# Nanobody mutations against a DUF1320 domain-containing protein

Target, a DUF1320 domain-containing protein from Geobacteraceae: MYCTLEDIKKSRVQEARLIQLTDDADTGEVNEEAVNGAISDAGEMIDGFLRGRYPLPLNPVPGLIRTIALDLATYGIYGLKPEFELPKLVGDRYQTSTKLLMRIQDGKMDLYEKDEPAQVQASGGPAFIQGTSVFTEERLKNF

Starting nanobody, numbered sequentially like the target: EVQLVESGGGLVQAGGSLRLSCVASGIELGLYVMAWYRQPPGNERDWVATIFLSRIRYADSVKGRFTVSRDNAKNTLYLQMNSLEPEDTATYYCWDKFHKIWGQGTLVTVSS

Predicted structure:
């Protein structure tokens, strides 16, 4: 996981709104399983973009990746609720975060500083695959 | 330019099954919230199901009978409809929530 339920509540979706978005059983509380499912999906999507370029799961988790995970999870929380229009900010953040993942996947942007040991130069696995990408069409089709 | 094209509708007897397809172009549909809606004759569009990544939600009226799936290699969304009832008669639409794009719809008629 690259972010937490508390991260969502603090910076993306207030608790009252999270209850509206996730409480299908009318318990009066946030459905934590639903939120954690969206967070898990966000992490799997991120891993899908980064597989073969970085050792996964990412450790340490870069601040940019946590921000991307928040944006993807928030999009998923709103998206699955047909009663709610997708807020413009949520949609804009999702689009921006997806574009950033594509730039990282394509090697046009690095997650770590160049002088960091091994991880910037790629781990023992991903570095030797610079002539081939493990993020293939086959892996994209299984999202 | 995002386009969604539904197909697979037709006439089927009650208790039967039918599989609808929605082919997308201009996007990778696996990266977006996609949904199925239906519009019964003379009625408003009703939500049927929504899919994003591994998560799927269904309307109570179809839960257990309908299944959504996705084939990212074909950029196609599916709706498998089992145990069809006359009240499932409707025009079925796929919808892209982010781009706010509807397909043209495909008619499903369930005879008793």
């Amino acid at each position: 996981m690259y972010c937490t339920l508390e991260d969502i509540k603090k910076s993306r979706v207030q608790e009252a709104r999270l209850i509206q978005l996730t409480d299908d059983a009318d318990t009066g509380e946030v459905n934590e399983e639903a939120v954690n499912g969206a967070i898990s999906d966000a992490g799997e999507m991120i891993d899908g973009f980064l597989r073969g370029r970085y050792p996964l799961p990412l450790n340490p988790v870069p601040g940019l990746i946590r921000t991307i995970a928040l944006d993807l999870a928030t999009y998923g929380i709103y998206g699955l609720k047909p009663e709610f229009e997708l807020p413009k900010l949520v949609g804009d953040r999702y689009q921006t975060s997806t574009k950033l993942l594509m730039r990282i996947q394509d090697g046009k942007m690095d997650l770590y500083e160049k002088d960091e040991p091994a991880q910037v130069q790629a781990s023992g696995g991903p570095a030797f695959i610079q002539g081939t990408s493990v993020f293939t069409e086959e892996r994209l089709k299984n999202f | 330019e995002v386009q969604l094209v539904e197909s697979g509708g037709g006439l089927v007897q009650a208790g039967g099954s039918l599989r609808l397809s929605c082919v997308a172009s201009g996007i990778e549909l696996g990266l977006y919230v996609m949904a199925w809606y239906r519009q019964p004759p003379g009625n408003e569009r009703d939500w049927v199901a929504t899919i994003f990544l591994s998560r799927i939600r269904y309307a109570d009226s179809v839960k257990g009978r309908f299944t959504v799936s996705r084939d990212n290699a074909k950029n196609t969304l599916y709706l498998q409809m089992n145990s069809l009832e006359p009240e499932d008669t409707a025009t079925y639409y796929c919808w892209d929530k982010f781009h706010k794009i509807w397909g043209q719809g495909t008619l499903v008629t369930v005879s008793s």

All structures and outcomes here came from computational prediction, and none was measured in an experiment.

## R55->F and R57->T

In the binder's CDR2, R55 lay against target A34, G37, D41 and L80, while R57 formed a salt bridge with target D24 and hydrogen-bonded to the L80 backbone. Mutating both was predicted to impair binding severely. No reliable pose emerged, so neither mutation could be blamed individually.

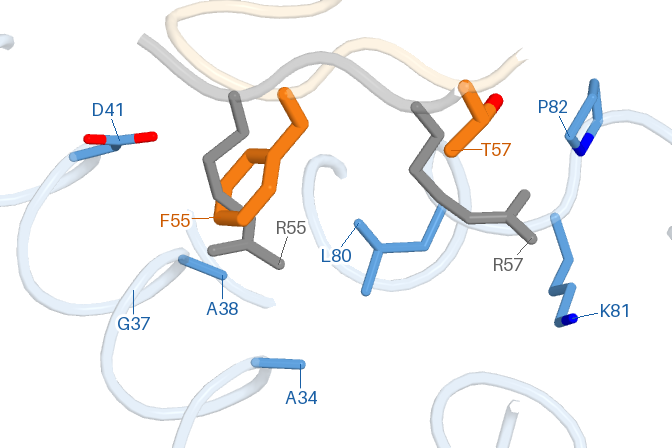
R55->F and R57->T near target D41, L80 and K81, with old side chains gray, new ones orange and target residues blue. Dashes in these pictures mark polar contacts in a single prediction; the description keeps to bonds found in a majority of the models.

## L31->V

L31, in CDR1, touched target F49 and made a backbone hydrogen bond to Y94. The valine variant was a far poorer predicted binder. It kept the bond but traded F49 for F135, suggesting that valine was too short to fill this hydrophobic site.

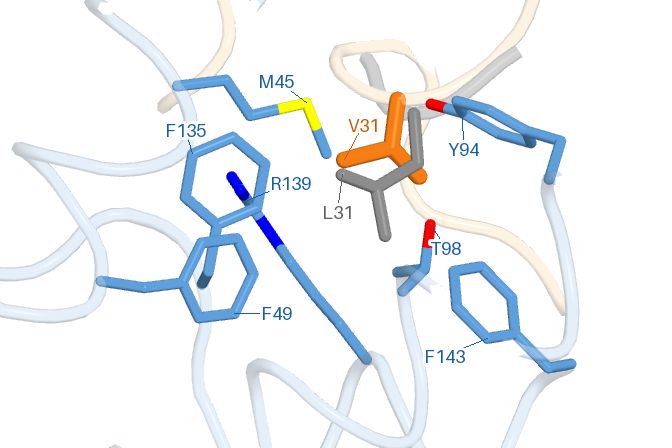
L31->V with target F49, Y94 and F135.

## K97->R

K97, in CDR3, hydrogen-bonded to the backbone of target Y78, G79, K81 and F84, where a helix gives way to a loop. Arginine was far inferior by the score and gave no trustworthy pose. Lysine's compact ammonium group may have fitted among these carbonyls better than a broad guanidinium.

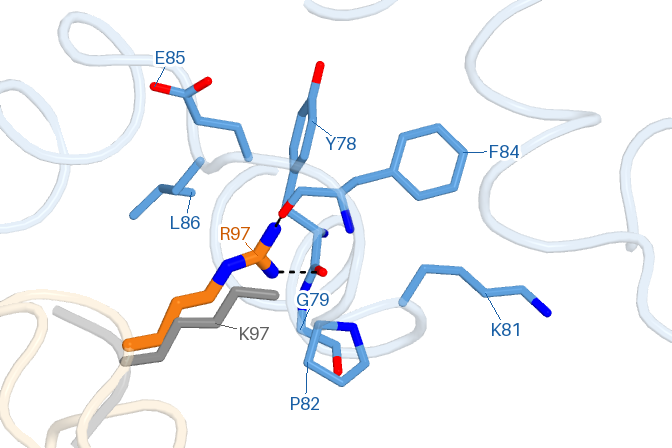
K97->R with target Y78, G79, K81 and F84.

## F98->L

The CDR3 residue F98 rested against target Y75, G91 and Q95. Leucine was predicted to improve binding, and this variant became the parent. L98 kept those neighbors and added target L86 and Y94, probably because a branched side chain nestled in more easily than a flat ring. Binder K97 also gained L86, although it lost its bond to G79.

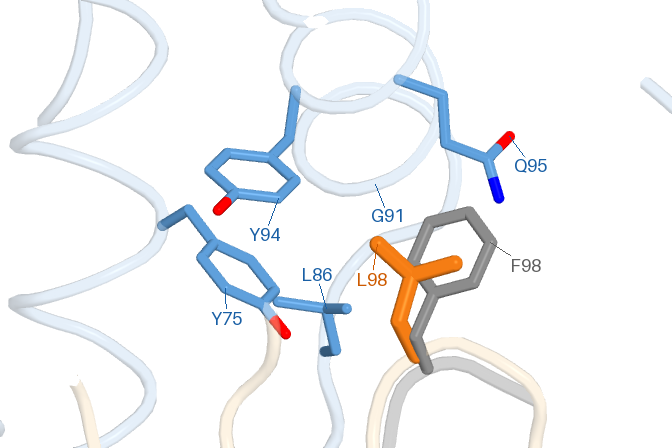
L98 replacing F98 among target Y75, L86, G91, Y94 and Q95.

## V33->I and L53->I

V33, in CDR1, contacted target Y75 and G79, with a backbone hydrogen bond to Y75; L53, in CDR2, touched target D41 and M45. The double variant was a better predicted binder and took over as parent. Both isoleucines kept the same partners, so a snugger fit was plausible, but their contributions could not be separated.

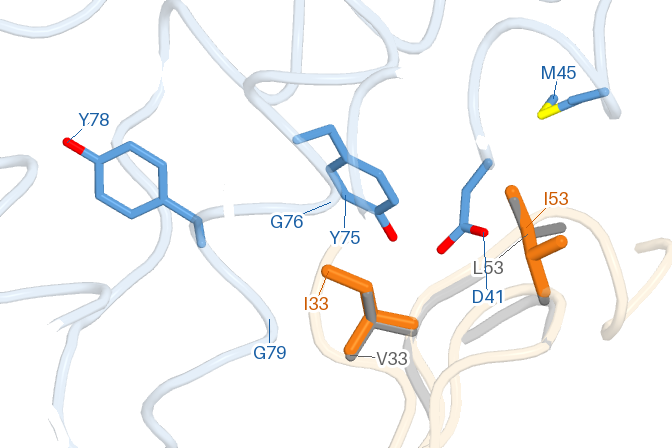
V33->I and L53->I with target D41, M45, Y75 and G79.

## I33->M

Binder I33 sat against target Y75 and G79. Methionine was inferior by the score. It held the same contacts, while elsewhere binder H99 gained a hydrogen bond to target Q95 and S54 lost one to D41. A longer, more flexible chain perhaps fitted this spot less tightly.

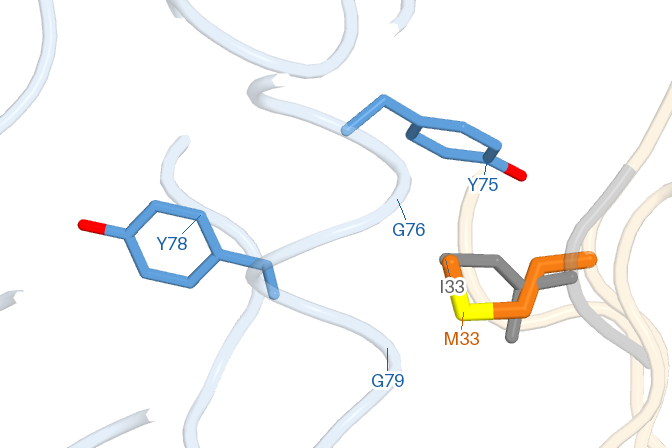
I33->M beside target Y75 and G79.

## L31->I

The parent's L31 still met target F49 and Y94. Isoleucine left predicted binding about the same and was not carried forward. It retained the Y94 backbone bond and touched target M45 and F143 instead of F49, apparently an even exchange of hydrophobic contacts.

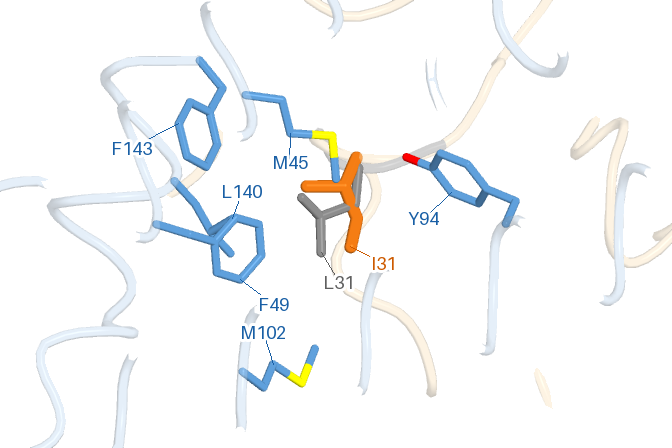
L31->I with target M45, F49, Y94 and F143.

## L31->G and Y32->A

In CDR1, L31 covered target F49 and Y32 leaned on target Y94. Truncating both gave a much poorer predicted binder. G31 kept only its backbone bond, A32 just grazed Y75 and Y94, and binder F52 lost Y94 too. The loss of buried hydrophobic surface was the likely cause.

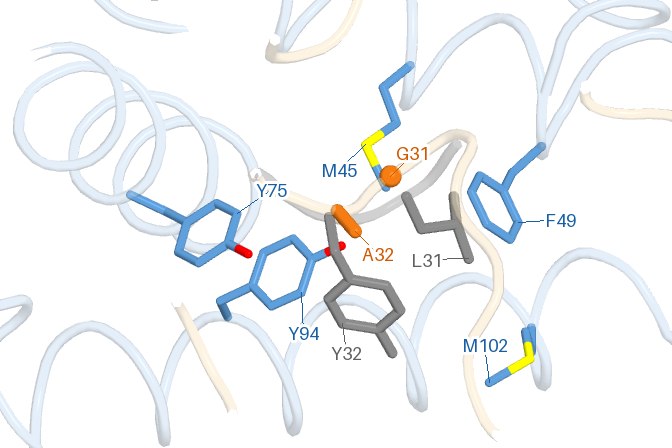
L31->G and Y32->A with target F49, Y75 and Y94.

## I53->L and K97->R

Binder I53 touched target D41 and M45, while K97 bonded to the target's Y78 and F84 backbone and lay against L86. Together the mutations were predicted to impair binding. L53 exchanged M45 for F143, and R97 added a bond to the K81 backbone but lost L86. Arginine's earlier result made it a suspect, though the reversion at 53 may also have mattered.

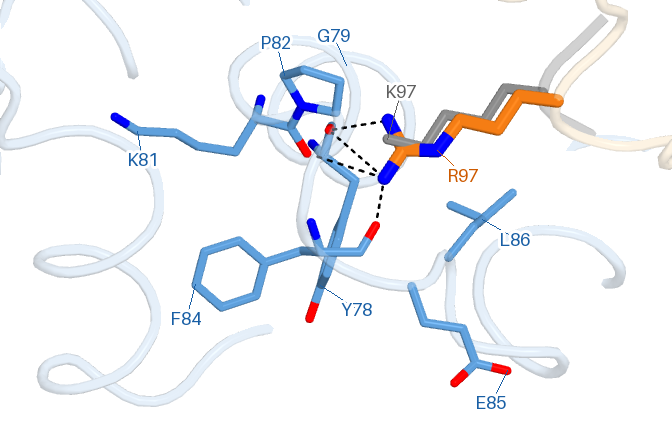
K97->R with target Y78, K81, F84 and L86.

## I33->F

I33 occupied the binder position facing target Y75 and G79. With phenylalanine there, the variant was far inferior by the score. The ring kept these contacts, but binder R57 lost its hold on target L80, possibly because the extra bulk pushed CDR2 away.

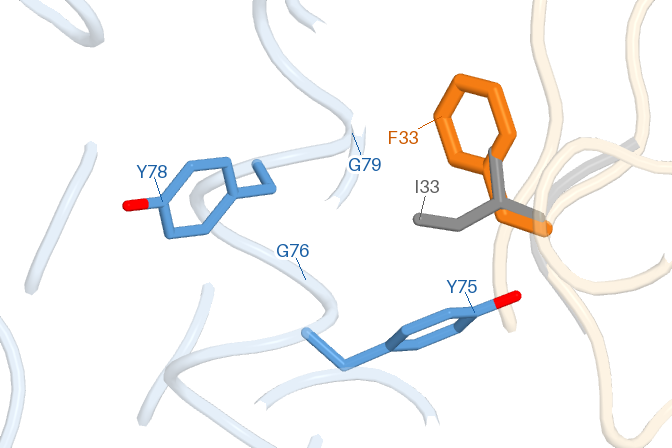
I33->F against target Y75 and G79.

## L31->F

An aromatic ring replaced binder L31, the neighbor of target F49. The variant was comparable by the score, and the parent was retained. F31 kept F49 and the Y94 bond and added M45, while binder S54 lost a hydrogen bond to D41. The site evidently had room for a larger hydrophobic residue.

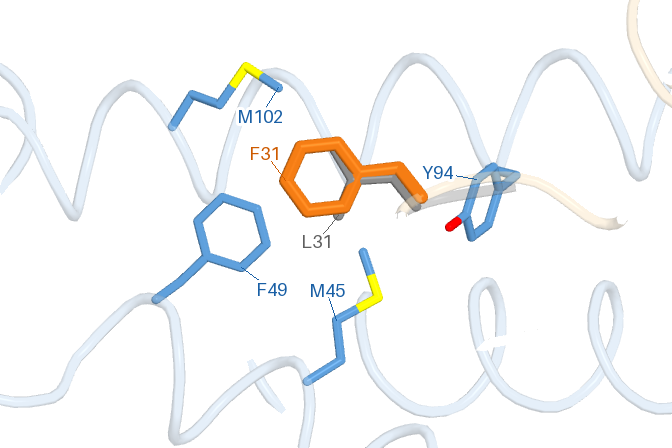
L31->F with target M45, F49 and Y94.

## R55->M

In the parent, R55 formed a salt bridge with target D41 and hydrogen-bonded to the G37 backbone. Methionine was superior by the score, making this the new parent. M55 lay against target G79 and L80 instead, and binder S54 regained its backbone bond to D41. Nonpolar contact at this helix end seemed to be worth more than the salt bridge.

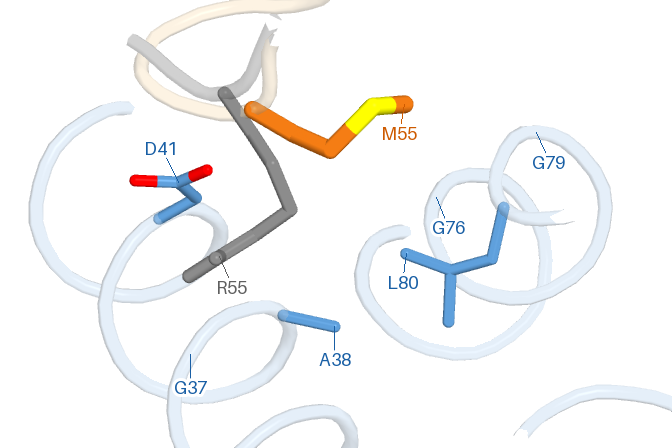
R55->M with target G37, D41, G79 and L80.

## R57->I

By now, binder R57 only brushed target A34 and L80. Isoleucine made no clear difference to predicted binding and was not adopted. It settled against L80, but this position appeared to contribute little in this parent.

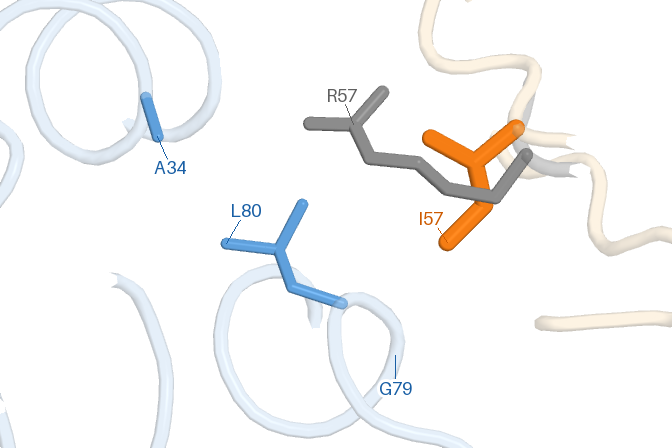
R57->I near target A34 and L80.

## S54->N

S54, in CDR2, hydrogen-bonded to target D41 through both backbone and side chain. The asparagine variant was an equivalent predicted binder, so serine stayed. N54 bonded to target D41 and E44 but lacked the backbone bond, and these changes may have canceled out.

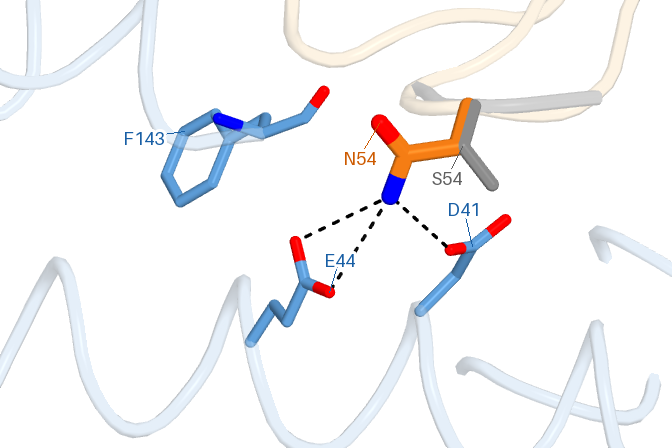
S54->N with target D41 and E44.

## I33->T

Threonine, branched but smaller and polar, replaced binder I33 next to target Y75 and G79. It was predicted to impair binding greatly. T33 added a hydrogen bond to Y75 but no longer reached G79, suggesting that a polar bond could not replace nonpolar filling here.

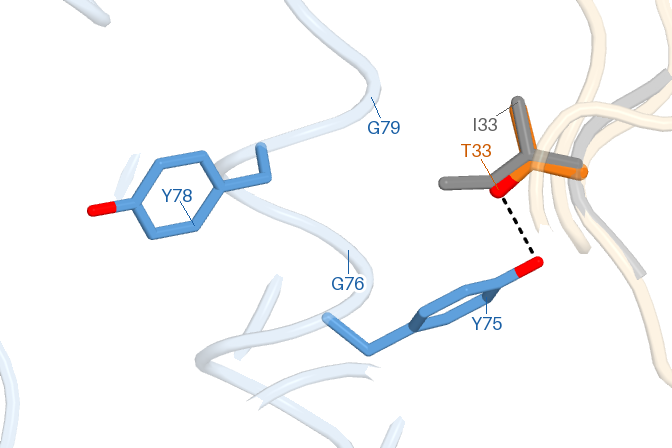
I33->T with target Y75 and G79.

## R57->D and L98->N

Binder R57 had only glancing contacts with target A34 and L80, whereas L98 sat among target Y75, L86, G91, Y94 and Q95. This variant was a far poorer predicted binder. D57 remained marginal, and N98 lost G91 and Y94. A polar amide in a largely hydrophobic pocket was a likely cost, although the charge reversal at 57 was not tested alone.

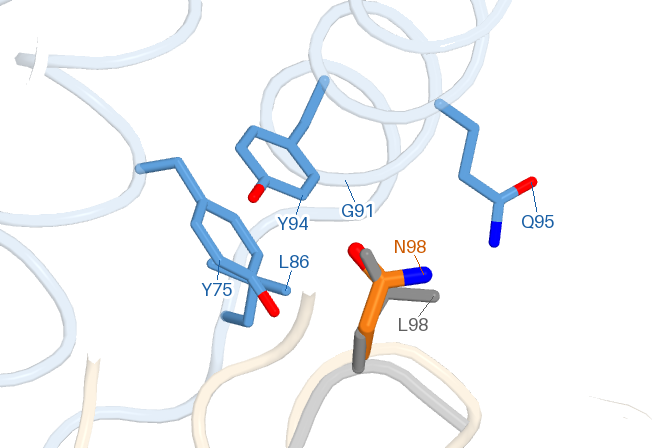
L98->N with target Y75, L86, G91, Y94 and Q95.

## G30->M

G30, in CDR1, was in faint contact with target F143. Methionine left the score essentially unchanged and was not kept. It found no lasting partner on the target, probably because it faced away from the interface.

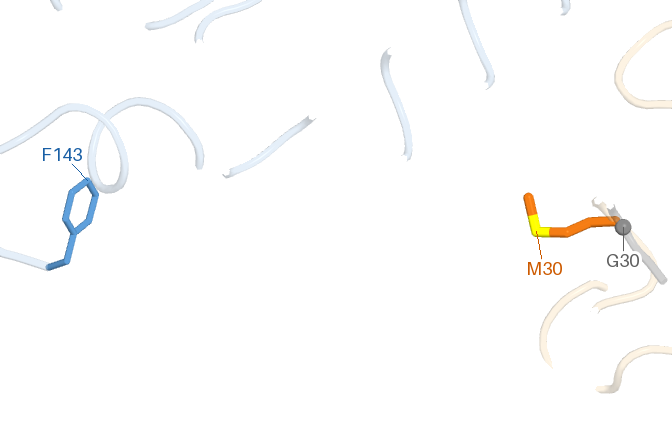
G30->M near target F143.

## S54->G

Binder S54 held target D41 with its hydroxyl and its backbone. Removing the side chain had little effect on predicted binding, and the parent stood. G54 preserved the backbone bond, so the hydroxyl appeared dispensable.

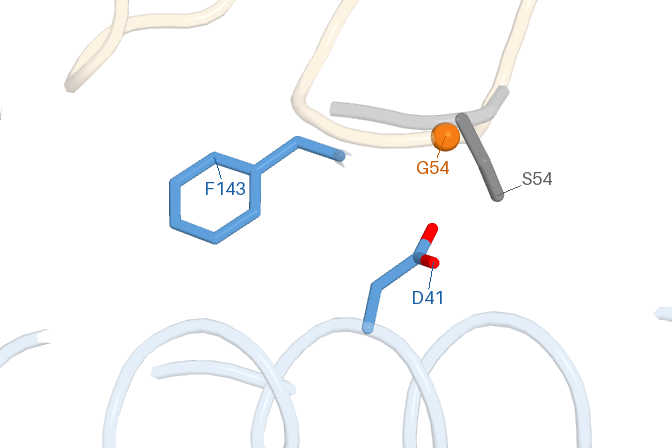
S54->G with target D41 and F143.

## The final design

The best design carried V33->I, L53->I, R55->M and F98->L. It was a far better predicted binder than the start, with a confidently modelled interface.

Final sequence: EVQLVESGGGLVQAGGSLRLSCVASGIELGLYIMAWYRQPPGNERDWVATIFISMIRYADSVKGRFTVSRDNAKNTLYLQMNSLEPEDTATYYCWDKLHKIWGQGTLVTVSS

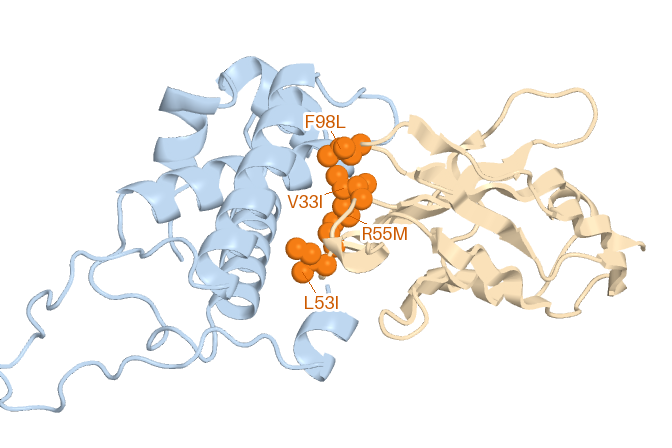
The final complex, with the target pale blue, the binder pale orange and side chains that differ from the start as orange spheres.

## What the predictions favored

The modelled interface centered on target Y75 and Y94, contacted by binder L31, Y32, I33, F52 and L98. At binder position 98, the predictions favored leucine over phenylalanine. Position 33 was the most selective, preferring isoleucine to flexible methionine, bulky phenylalanine or polar threonine. Position 31 accepted leucine, isoleucine or phenylalanine near target M45 and F49.

In CDR2, the predictions favored methionine at 55 against target G79 and L80, alongside I53 against D41 and M45. In CDR3, they favored lysine at 97 for the target backbone at Y78 and F84. Binder positions 30, 54 and 57 tolerated the single mutations tried. Framework W47 touched target P82, and R70, N72 and A73 met the target's C-terminus, but none was varied.

The predictions argued against shrinking the CDR1 side chains, placing arginine at 97, or putting a polar residue at 33 and probably at 98.